Changing a minibinder at its interface with sigma-70

The starting design is a 90-residue minibinder that lies against RNA polymerase subunit sigma-70 from Pirellulaceae, possibly a single domain of it, using its second and third helices. All structures and outcomes here are computed predictions, and none has been measured.

Target: MNASSKHDRRSLFHSICDENRLRLSRIARFYGRSDADDLLQDILLQLWCSLPKFQHQCSTGTWCFRVAINTAITWQRARRTKVTTINIEMPATLATNTASDTHQQQMLERFLDSLPEIDRATLIMHLENFSHAEIAETMGVGQGAIRTRLCRIRKRLKQWEQD

Starting design: KKEKKEEEEEEELIEELDKLEKIFKKLLKDELDGDFGGGWVAQLAANNFARIKRILKAAAKTKSKTPKSLLILEMFKKRRRFLKFLKLIQ

Modelled complex:
């Protein structure tokens, strides 16, 4: 039944979104910054559109993260040429509303911004306790490339801490 | 000549925003009247729409450039698609 099928998809979508709300919000915050809510909306849309294709060959959390990261990378790539325009139009008070509560959180966000987009996604997945194999599969690269990227990121972090 | 074409594109953006505003207000009202409660997803959409309206109003007051209008149009199209999604999943 088409209505029954749509209700099943709707129920599953809400369950997945509720289970992963905090992780999705973290991704949106890391990539979207002051526009985190806009990015989160795009992530949710992509999850809805992608749900019928989910083969259940990994956990819903892993699938959810893969969709979110790919959406965020595409979003950030497109916005790097347009972010200045939006920042000019927004008052500083609006920008501070999305600012971190702690100075350490602001420093983490700036370090993440200094990384190339693939390295940022790699680090985030590593911090979320995904295996190198899972990261490689998500990024479409070999496991050796993941190890190399993490090593480079560690070197950058050490240098960043001396600032 | 380029500026005239850009002004035509800006006019089209304004027309699209008017259409989206009508769609958005109807969907939000139907959700609230339709006994769905309007969870965190609906509130997210409402907040984002209000933000884009403020940005567009500010851009209109400052001799806005075509790149700003195109960015706002992209955000507008994404929100329209998301609002249709909300109706489908509620």
């Amino acid at each position: 039944m088409n209505a029954s099928s749509k209700h099943d998809r709707r129920s599953l979508f809400h369950s997945i979104c509720d289970e992963n709300r905090l992780r999705l919000s973290r991704i949106a915050r890391f990539y979207g910054r002051s526009d985190a809510d806009d990015l989160l909306q795009d992530i949710l849309l992509q999850l809805w559109c992608s749900l019928p294709k989910f083969q259940h060959q990994c956990s819903t959390g892993t699938w959810c993260f893969r969709v979110a990261i790919n959406t965020a990378i595409t979003w950030q790539r497109a916005r790097r040429t347009k972010v200045t325009t939006i920042n000019i139009e927004m008052p500083a008070t609006l920008a501070t509303n999305t600012a971190s509560d702690t100075h350490q959180q602001q420093m983490l966000e700036r370090f993440l911004d200094s990384l190339p987009e693939i390295d940022r996604a790699t680090l985030i997945m590593h911090l979320e306790n995904f295996s190198h194999a899972e990261i490689a599969e998500t990024m479409g690269v070999g496991q050796g490339a993941i190890r190399t990227r993490l090593c480079r990121i560690r070197k950058r972090l050490k240098q960043w801490e001396q600032d | 000549k380029k500026e005239k074409k850009e002004e035509e594109e800006e006019e089209e953006l304004i027309e699209e925003l008017d259409k989206l505003e009508k769609i958005f207000k109807k969907l939000l009202k139907d959700e609230l009247d339709g006994d769905f409660g309007g969870g965190w997803v609906a509130q997210l959409a409402a907040n984002n729409f209000a933000r884009i309206k403020r940005i567009l109003k500010a851009a209109a007051k400052t001799k806005s450039k075509t790149p700003k209008s195109l960015l706002i149009l992209e955000m507008f199209k994404k929100r329209r698609r998301f609002l249709k999604f909300l109706k489908l999943i509620q």

On the binder's second helix, Trp40 rests against the target's Cys17, Arg21 and Leu44, while Leu44 and Asn48 meet the target's Asp37 and Gln41. On its third helix, Lys78 and Arg79 pair with the target's Asp42 and Asp38, and Phe85 and Ile89 cover the target's Phe13 and Trp48. Each variant changes the binder and is compared with the working design, the best up to that point.

What does A45P/R51E/K78R/L88E do to the starting design?

Result: A predicted loss, with no reliable placement on the target. Binder Arg51 originally touches the target's Met90, Lys78 pairs with its Asp42, and the backbone of Leu88 bonds to its Arg10. Proline at 45 may disturb the second helix, and the new glutamates may suit an acidic surface poorly, but these effects cannot be separated.

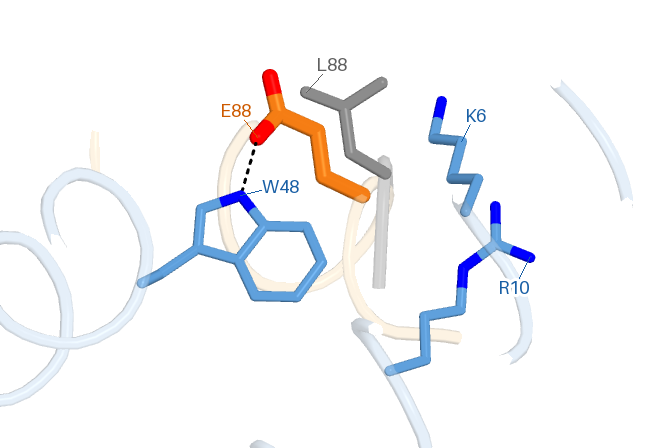
L88E near target Lys6, Arg10 and Trp48, with the old side chain gray, the new one orange and target residues blue. Each close-up shows one of several predicted models, with close polar atoms joined by dashes; only those that persist from model to model count as bonds in the text.

How does G39S/N47R/R54Y/R81K fare?

Result: It is expected to enhance affinity and becomes the working design. The binder shifts, and its Arg47 forms a salt bridge with target Asp37, where asparagine had no lasting contact. Position 54, which only grazed target Leu94, now lays a tyrosine against Met90, Pro91 and Leu94 and bonds to the backbone of Glu89. Position 81 trades packing on target Leu45 for salt bridges to Asp38 and Asp42, while loop residue Ser39 makes no stable contact. Charge pairing and aromatic packing plausibly both contribute.

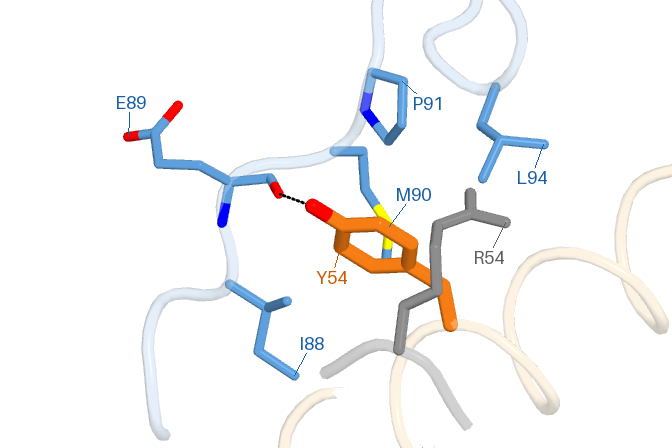
R54Y beside target Ile88, Glu89, Met90, Pro91 and Leu94.

What follows from W40E/Y54R?

Result: A large predicted loss, and the model cannot settle on a pose. In the working design, Trp40 covers target Cys17, Arg21, Leu40 and Leu44 and bonds to Asp18, while Tyr54 covers the target loop around Met90. Charged side chains probably replace this packing poorly, and glutamate may also be repelled by target Asp18.

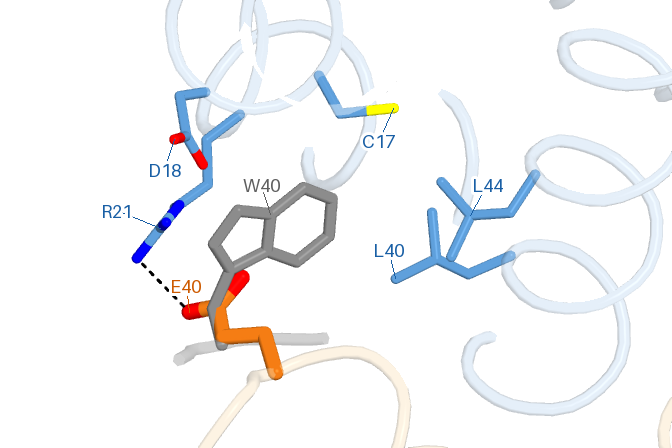
W40E with target Cys17, Asp18, Arg21, Leu40 and Leu44.

What is the effect of R51M/K84A?

Result: The variant is much less likely to bind, by the model. On the second helix, methionine keeps Arg51's packing on target Met90 and Leu94 but gives up its salt bridge to Asp37 and its hydrogen bonds to Thr96 and the Leu94 backbone. On the third, Ala84 loses the lysine's contact with target Leu45. The binder shifts, and either change could be responsible.

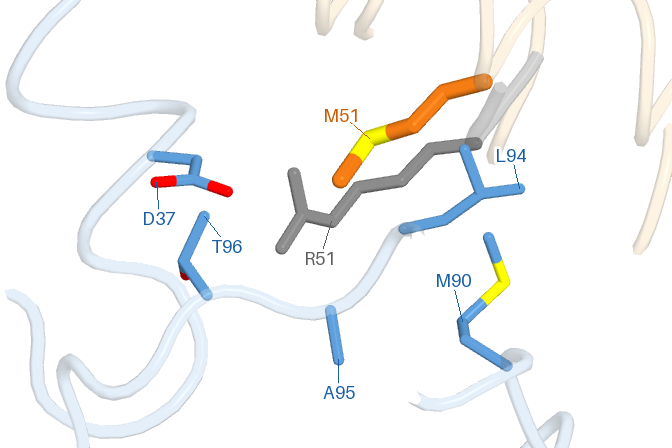
R51M among target Asp37, Met90, Leu94 and Thr96.

How does the second helix take L44Y/N48H?

Result: Affinity is expected to fall sharply. Binder Tyr44 reaches further than leucine, bonding to target Asp37 and adding packing on Gln41 and Leu44. However, His48 keeps the hydrogen bond to target Gln41 without the asparagine's hold on Asp37, and binder Arg47 loses its salt bridge to that aspartate. The larger rings may crowd out a better arrangement.

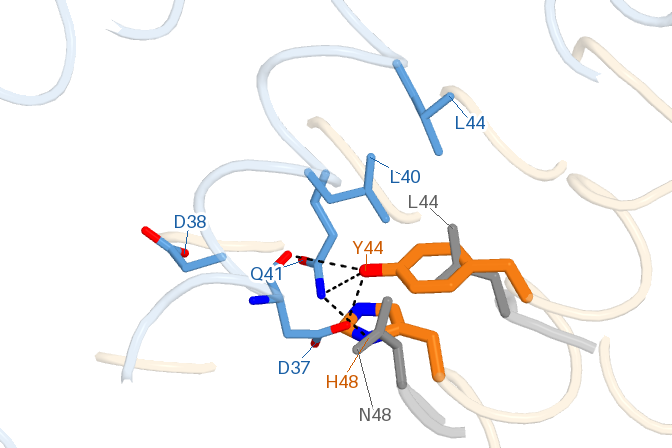
L44Y and N48H facing target Asp37, Leu40, Gln41 and Leu44.

Where does R51E/Q90W leave the design?

Result: The model predicts a loss. Binder Glu51 still touches target Met90, but it puts a negative charge near Asp37, where arginine made a salt bridge. At the binder's tip, Trp90 makes a backbone hydrogen bond to target Arg10, which glutamine only brushed. The pose moves, and charge repulsion is a plausible cause.

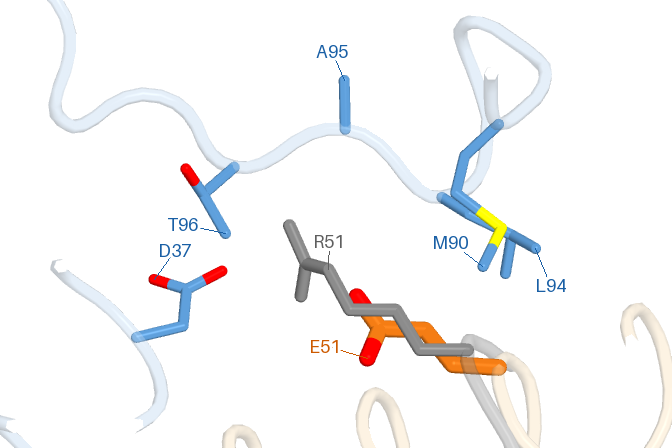
R51E with target Asp37, Met90, Leu94 and Thr96.

What happens with N48Y/F85M?

Result: Predicted affinity drops steeply, and no dependable pose emerges. Binder Asn48 normally bonds to target Gln41 and the Asp37 backbone, while Phe85 lies on target Gln41 and Leu44. Tyrosine may be too long for the first role, and flexible methionine may fill the second less well than a flat ring.

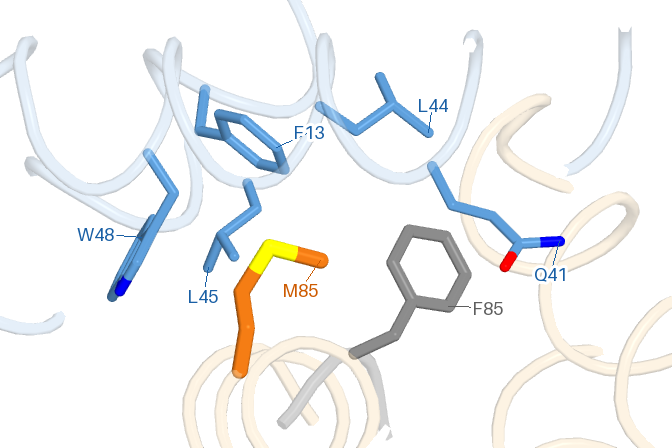
F85M near target Phe13, Gln41, Leu44, Leu45 and Trp48.

And with R47L/F85H?

Result: This is a large predicted loss, with the binder's position left uncertain. Leucine cannot reproduce Arg47's salt bridge to target Asp37. Histidine keeps a ring at binder position 85, but a smaller, more polar one that may suit target Leu44 less well. Neither change is tested alone.

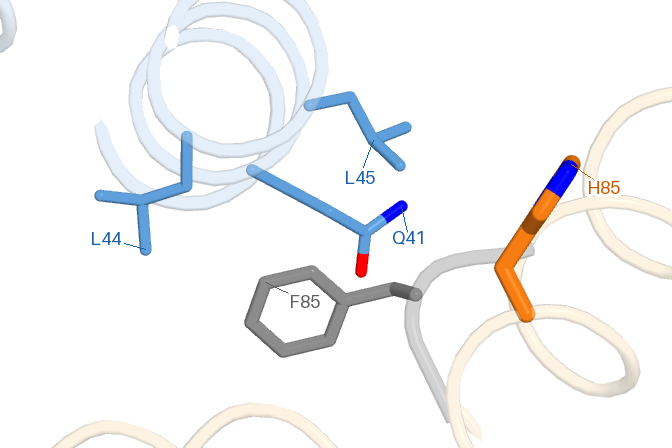
F85H near target Gln41, Leu44 and Leu45, with the variant laid onto the earlier design's pose.

How does L44K/R51K/I55V/P67M compare?

Result: It is expected to reduce affinity. Binder Lys51 preserves most of the arginine's interactions, including the salt bridge to target Asp37. Lys44, though, touches target Leu40 without the leucine's packing on Asp37, and the shorter Val55 keeps target Ile88 but loses Met90. Loop residue Met67 gives up only a faint contact with target Ile86. Thinner packing may explain the decline.

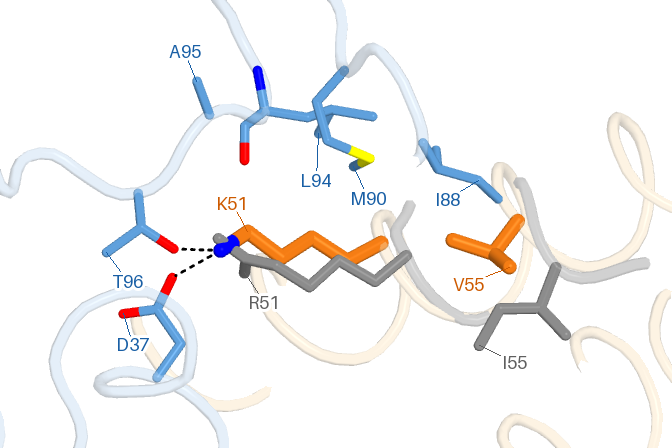
R51K and I55V beside target Asp37, Ile88, Met90, Leu94 and Thr96.

What comes of I55H/L70Y?

Result: The variant is less likely to bind, by the model. On the second helix, His55 retains target Met90 but loses Ile88. On the third, Tyr70 keeps the leucine's contact with target Ile86 and adds Val83. With packing both gained and lost, the contacts give no clear explanation, though polar histidine may suit this oily loop poorly.

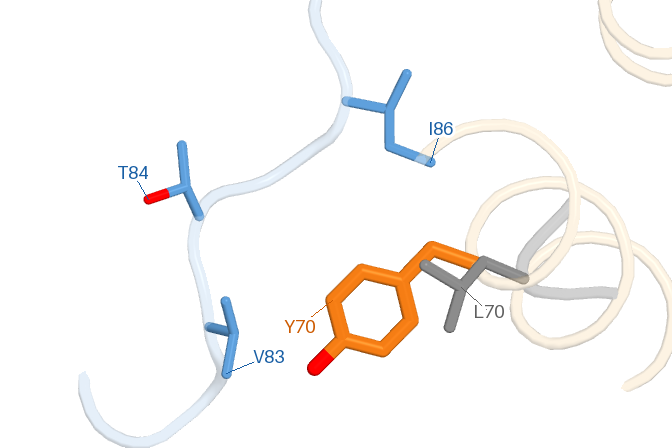
L70Y beside target Val83, Thr84 and Ile86.

What does R51V/K84R do?

Result: Weaker binding is predicted. Binder Val51 scarcely reaches target Met90 and Leu94 and cannot make the arginine's polar interactions. Arg84 keeps a positive charge but loses the lysine's packing on target Leu45. The pose shifts and binder Asn48 releases the backbone of target Asp37, so the cost may extend beyond the changed positions.

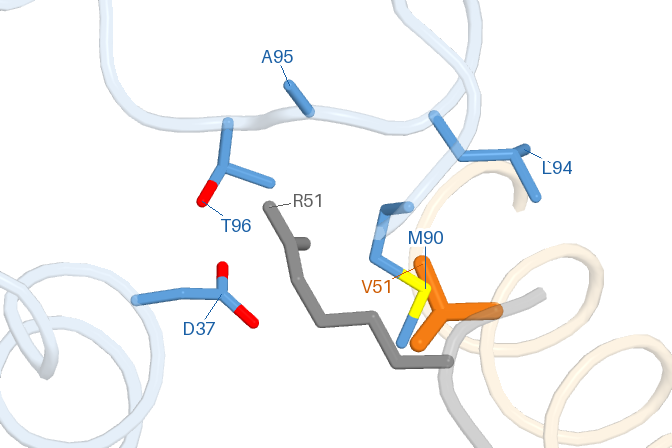
R51V with target Asp37, Met90, Leu94 and Thr96.

What about I55L/K81Q?

Result: Predicted affinity is essentially unchanged, and the working design stays. Binder Leu55 covers target Ile88 and Met90 as isoleucine does. Gln81 replaces the lysine's salt bridges to target Asp38 and Asp42 with a hydrogen bond to Asp42. This suggests that a neutral polar residue can serve at 81, at least alongside Leu55.

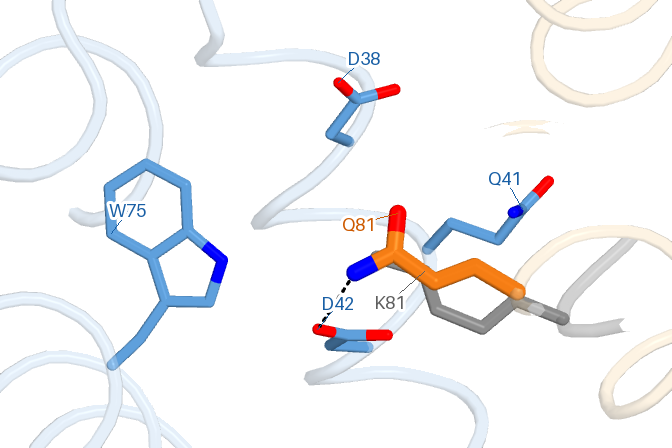
K81Q facing target Asp38, Gln41, Asp42 and Trp75.

How does the binder respond to R51N/F82T/K84T/F85L?

Result: The model predicts a heavy loss and finds no convincing pose. Every replacement is smaller. Binder Asn51 lacks the charge that paired with target Asp37, and the third helix gives up Phe82, lightly touching target Gln41, Lys84, on Leu45, and Phe85, on Gln41 and Leu44. Together they probably remove too much contact surface.

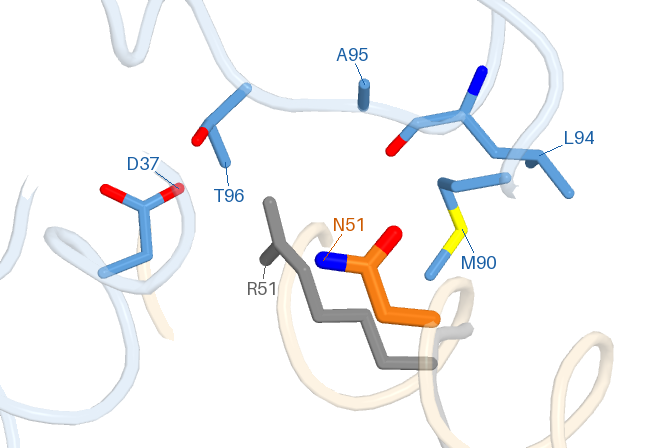
R51N near target Asp37, Met90, Leu94 and Thr96.

What is the outcome of W40F/R51I/M75V/L88M?

Result: The variant is about as likely to bind, by the model, and is not carried forward. Binder Phe40 keeps the tryptophan's packing on target Cys17, Arg21 and Leu40, exchanging Leu44 for Leu24. Ile51 retains only target Leu94. Met88 stays on target Trp48 and moves from Phe13 and Leu44 to Leu45, while position 75 remains off the interface. Neither Trp40 nor Arg51 appears indispensable, although the changes may offset one another.

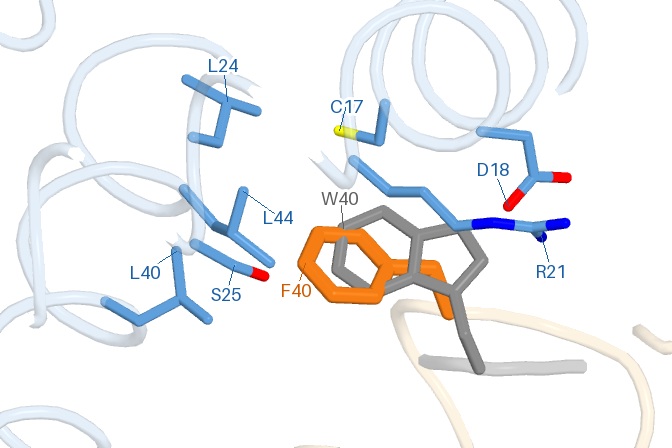
W40F among target Cys17, Asp18, Arg21, Leu24, Leu40 and Leu44.

How does W40L/R51I/L70Q/L88M turn out?

Result: It is expected to reduce affinity greatly, and no trustworthy pose is found. R51I and L88M are tolerated in the preceding variant, which draws attention to the differences. Binder Leu40 offers less surface to the patch around target Cys17, and Gln70 puts a polar group where leucine packed on target Ile86. Without a pose, the cause remains open.

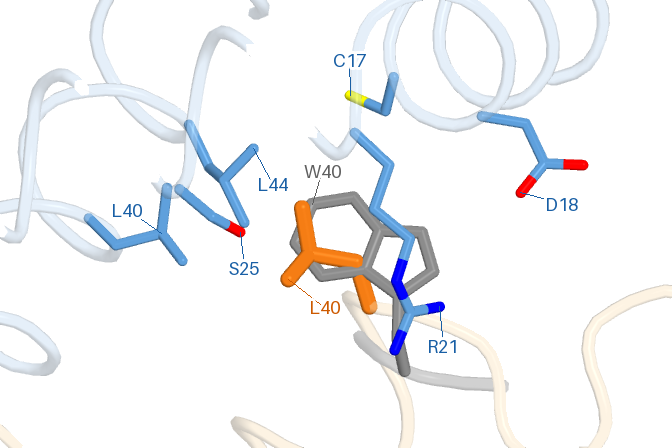
W40L with target Cys17, Asp18, Arg21, Leu40 and Leu44.

What does the model make of R47K/L71E?

Result: A predicted loss. Binder Lys47 keeps the salt bridge to target Asp37 and adds contacts with Leu94 and the Ala95 backbone. On the third helix, Glu71 retains the leucine's contact with target Ile86 but loses Ile88. The binder shifts, and its Arg51 leaves target Asp37. A charge against the target's isoleucines is a plausible liability.

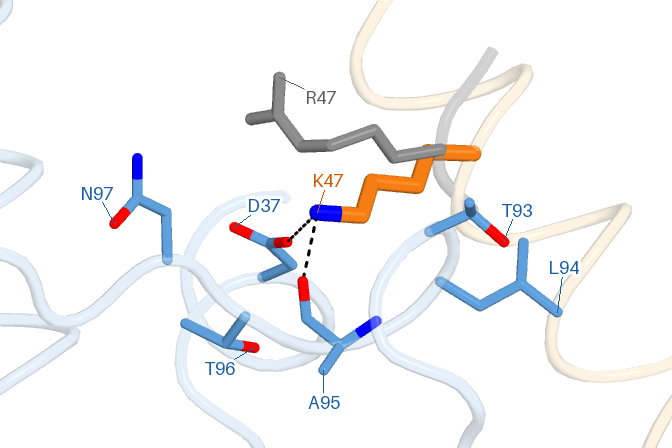
R47K beside target Asp37, Leu94 and Ala95.

What is the effect of W40L/L44V?

Result: A large predicted gain, making this the working design. Binder Leu40 keeps the tryptophan's packing on target Cys17 and Arg21 and bonds to Asp18 through its backbone. Val44 leaves target Asp37, keeps Leu40 and adds Gln41 and Leu44. Binder Glu31 and Phe36 now reach target His14 and His7, respectively, although Arg51 loses Asp37. The smaller side chains may let the binder settle closer. Since W40L also appears in a large predicted loss, its value seems to depend on the accompanying changes.

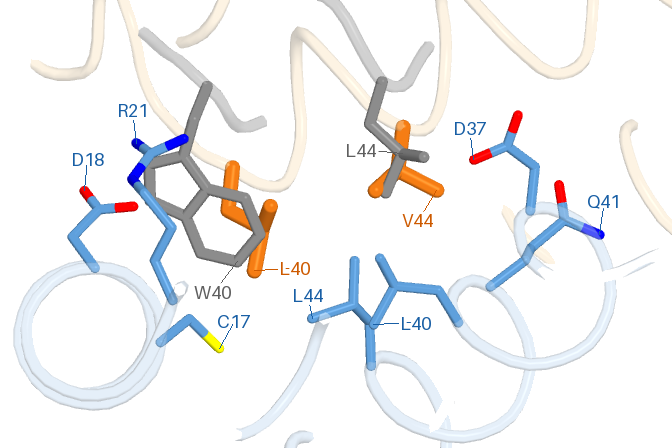
W40L and L44V facing target Cys17, Asp18, Arg21, Asp37, Leu40, Gln41 and Leu44.

This variant is the best overall. It carries G39S/N47R/R54Y/R81K and W40L/L44V, has a confidently modelled interface, and is predicted to bind far more strongly than the starting design.

Final design: KKEKKEEEEEEELIEELDKLEKIFKKLLKDELDGDFGGSLVAQVAARNFARIKYILKAAAKTKSKTPKSLLILEMFKKRRKFLKFLKLIQ

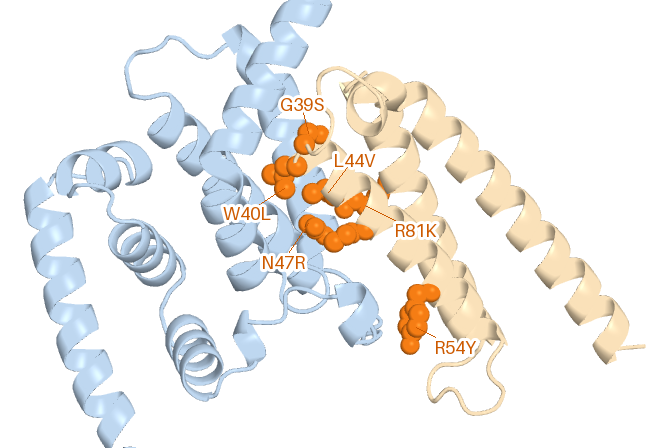
The whole final complex, with the target pale blue, the binder pale orange and side chains that differ from the start as orange spheres.

The predictions favor modest hydrophobic side chains at binder positions 40 and 44, with leucine and valine together covering the target's Cys17, Arg21, Leu40 and Leu44. Nearby, binder Glu31 and Phe36 engage the target helix bearing Arg10 and His14. Binder Phe85, Leu88 and Ile89 extend the packing across target Leu44, Leu45 and Trp48, while Tyr54, isoleucine or leucine at 55, and Leu71 suit the target loop from Ile88 to Leu94.

The target's acidic stretch favors positive or hydrogen-bonding partners: binder Arg47 and Asn48 for Asp37, Arg51 and Lys78 for Asp35, and Lys81 for Asp38 and Asp42. Glutamine at 81 and isoleucine at 51 are each tolerated in one combination. The predictions argue against glutamate at binder positions 40, 51 and 71, rings at 48, tyrosine or lysine at 44, proline within the second helix, and replacing Phe85, though each of these is tested only alongside other changes.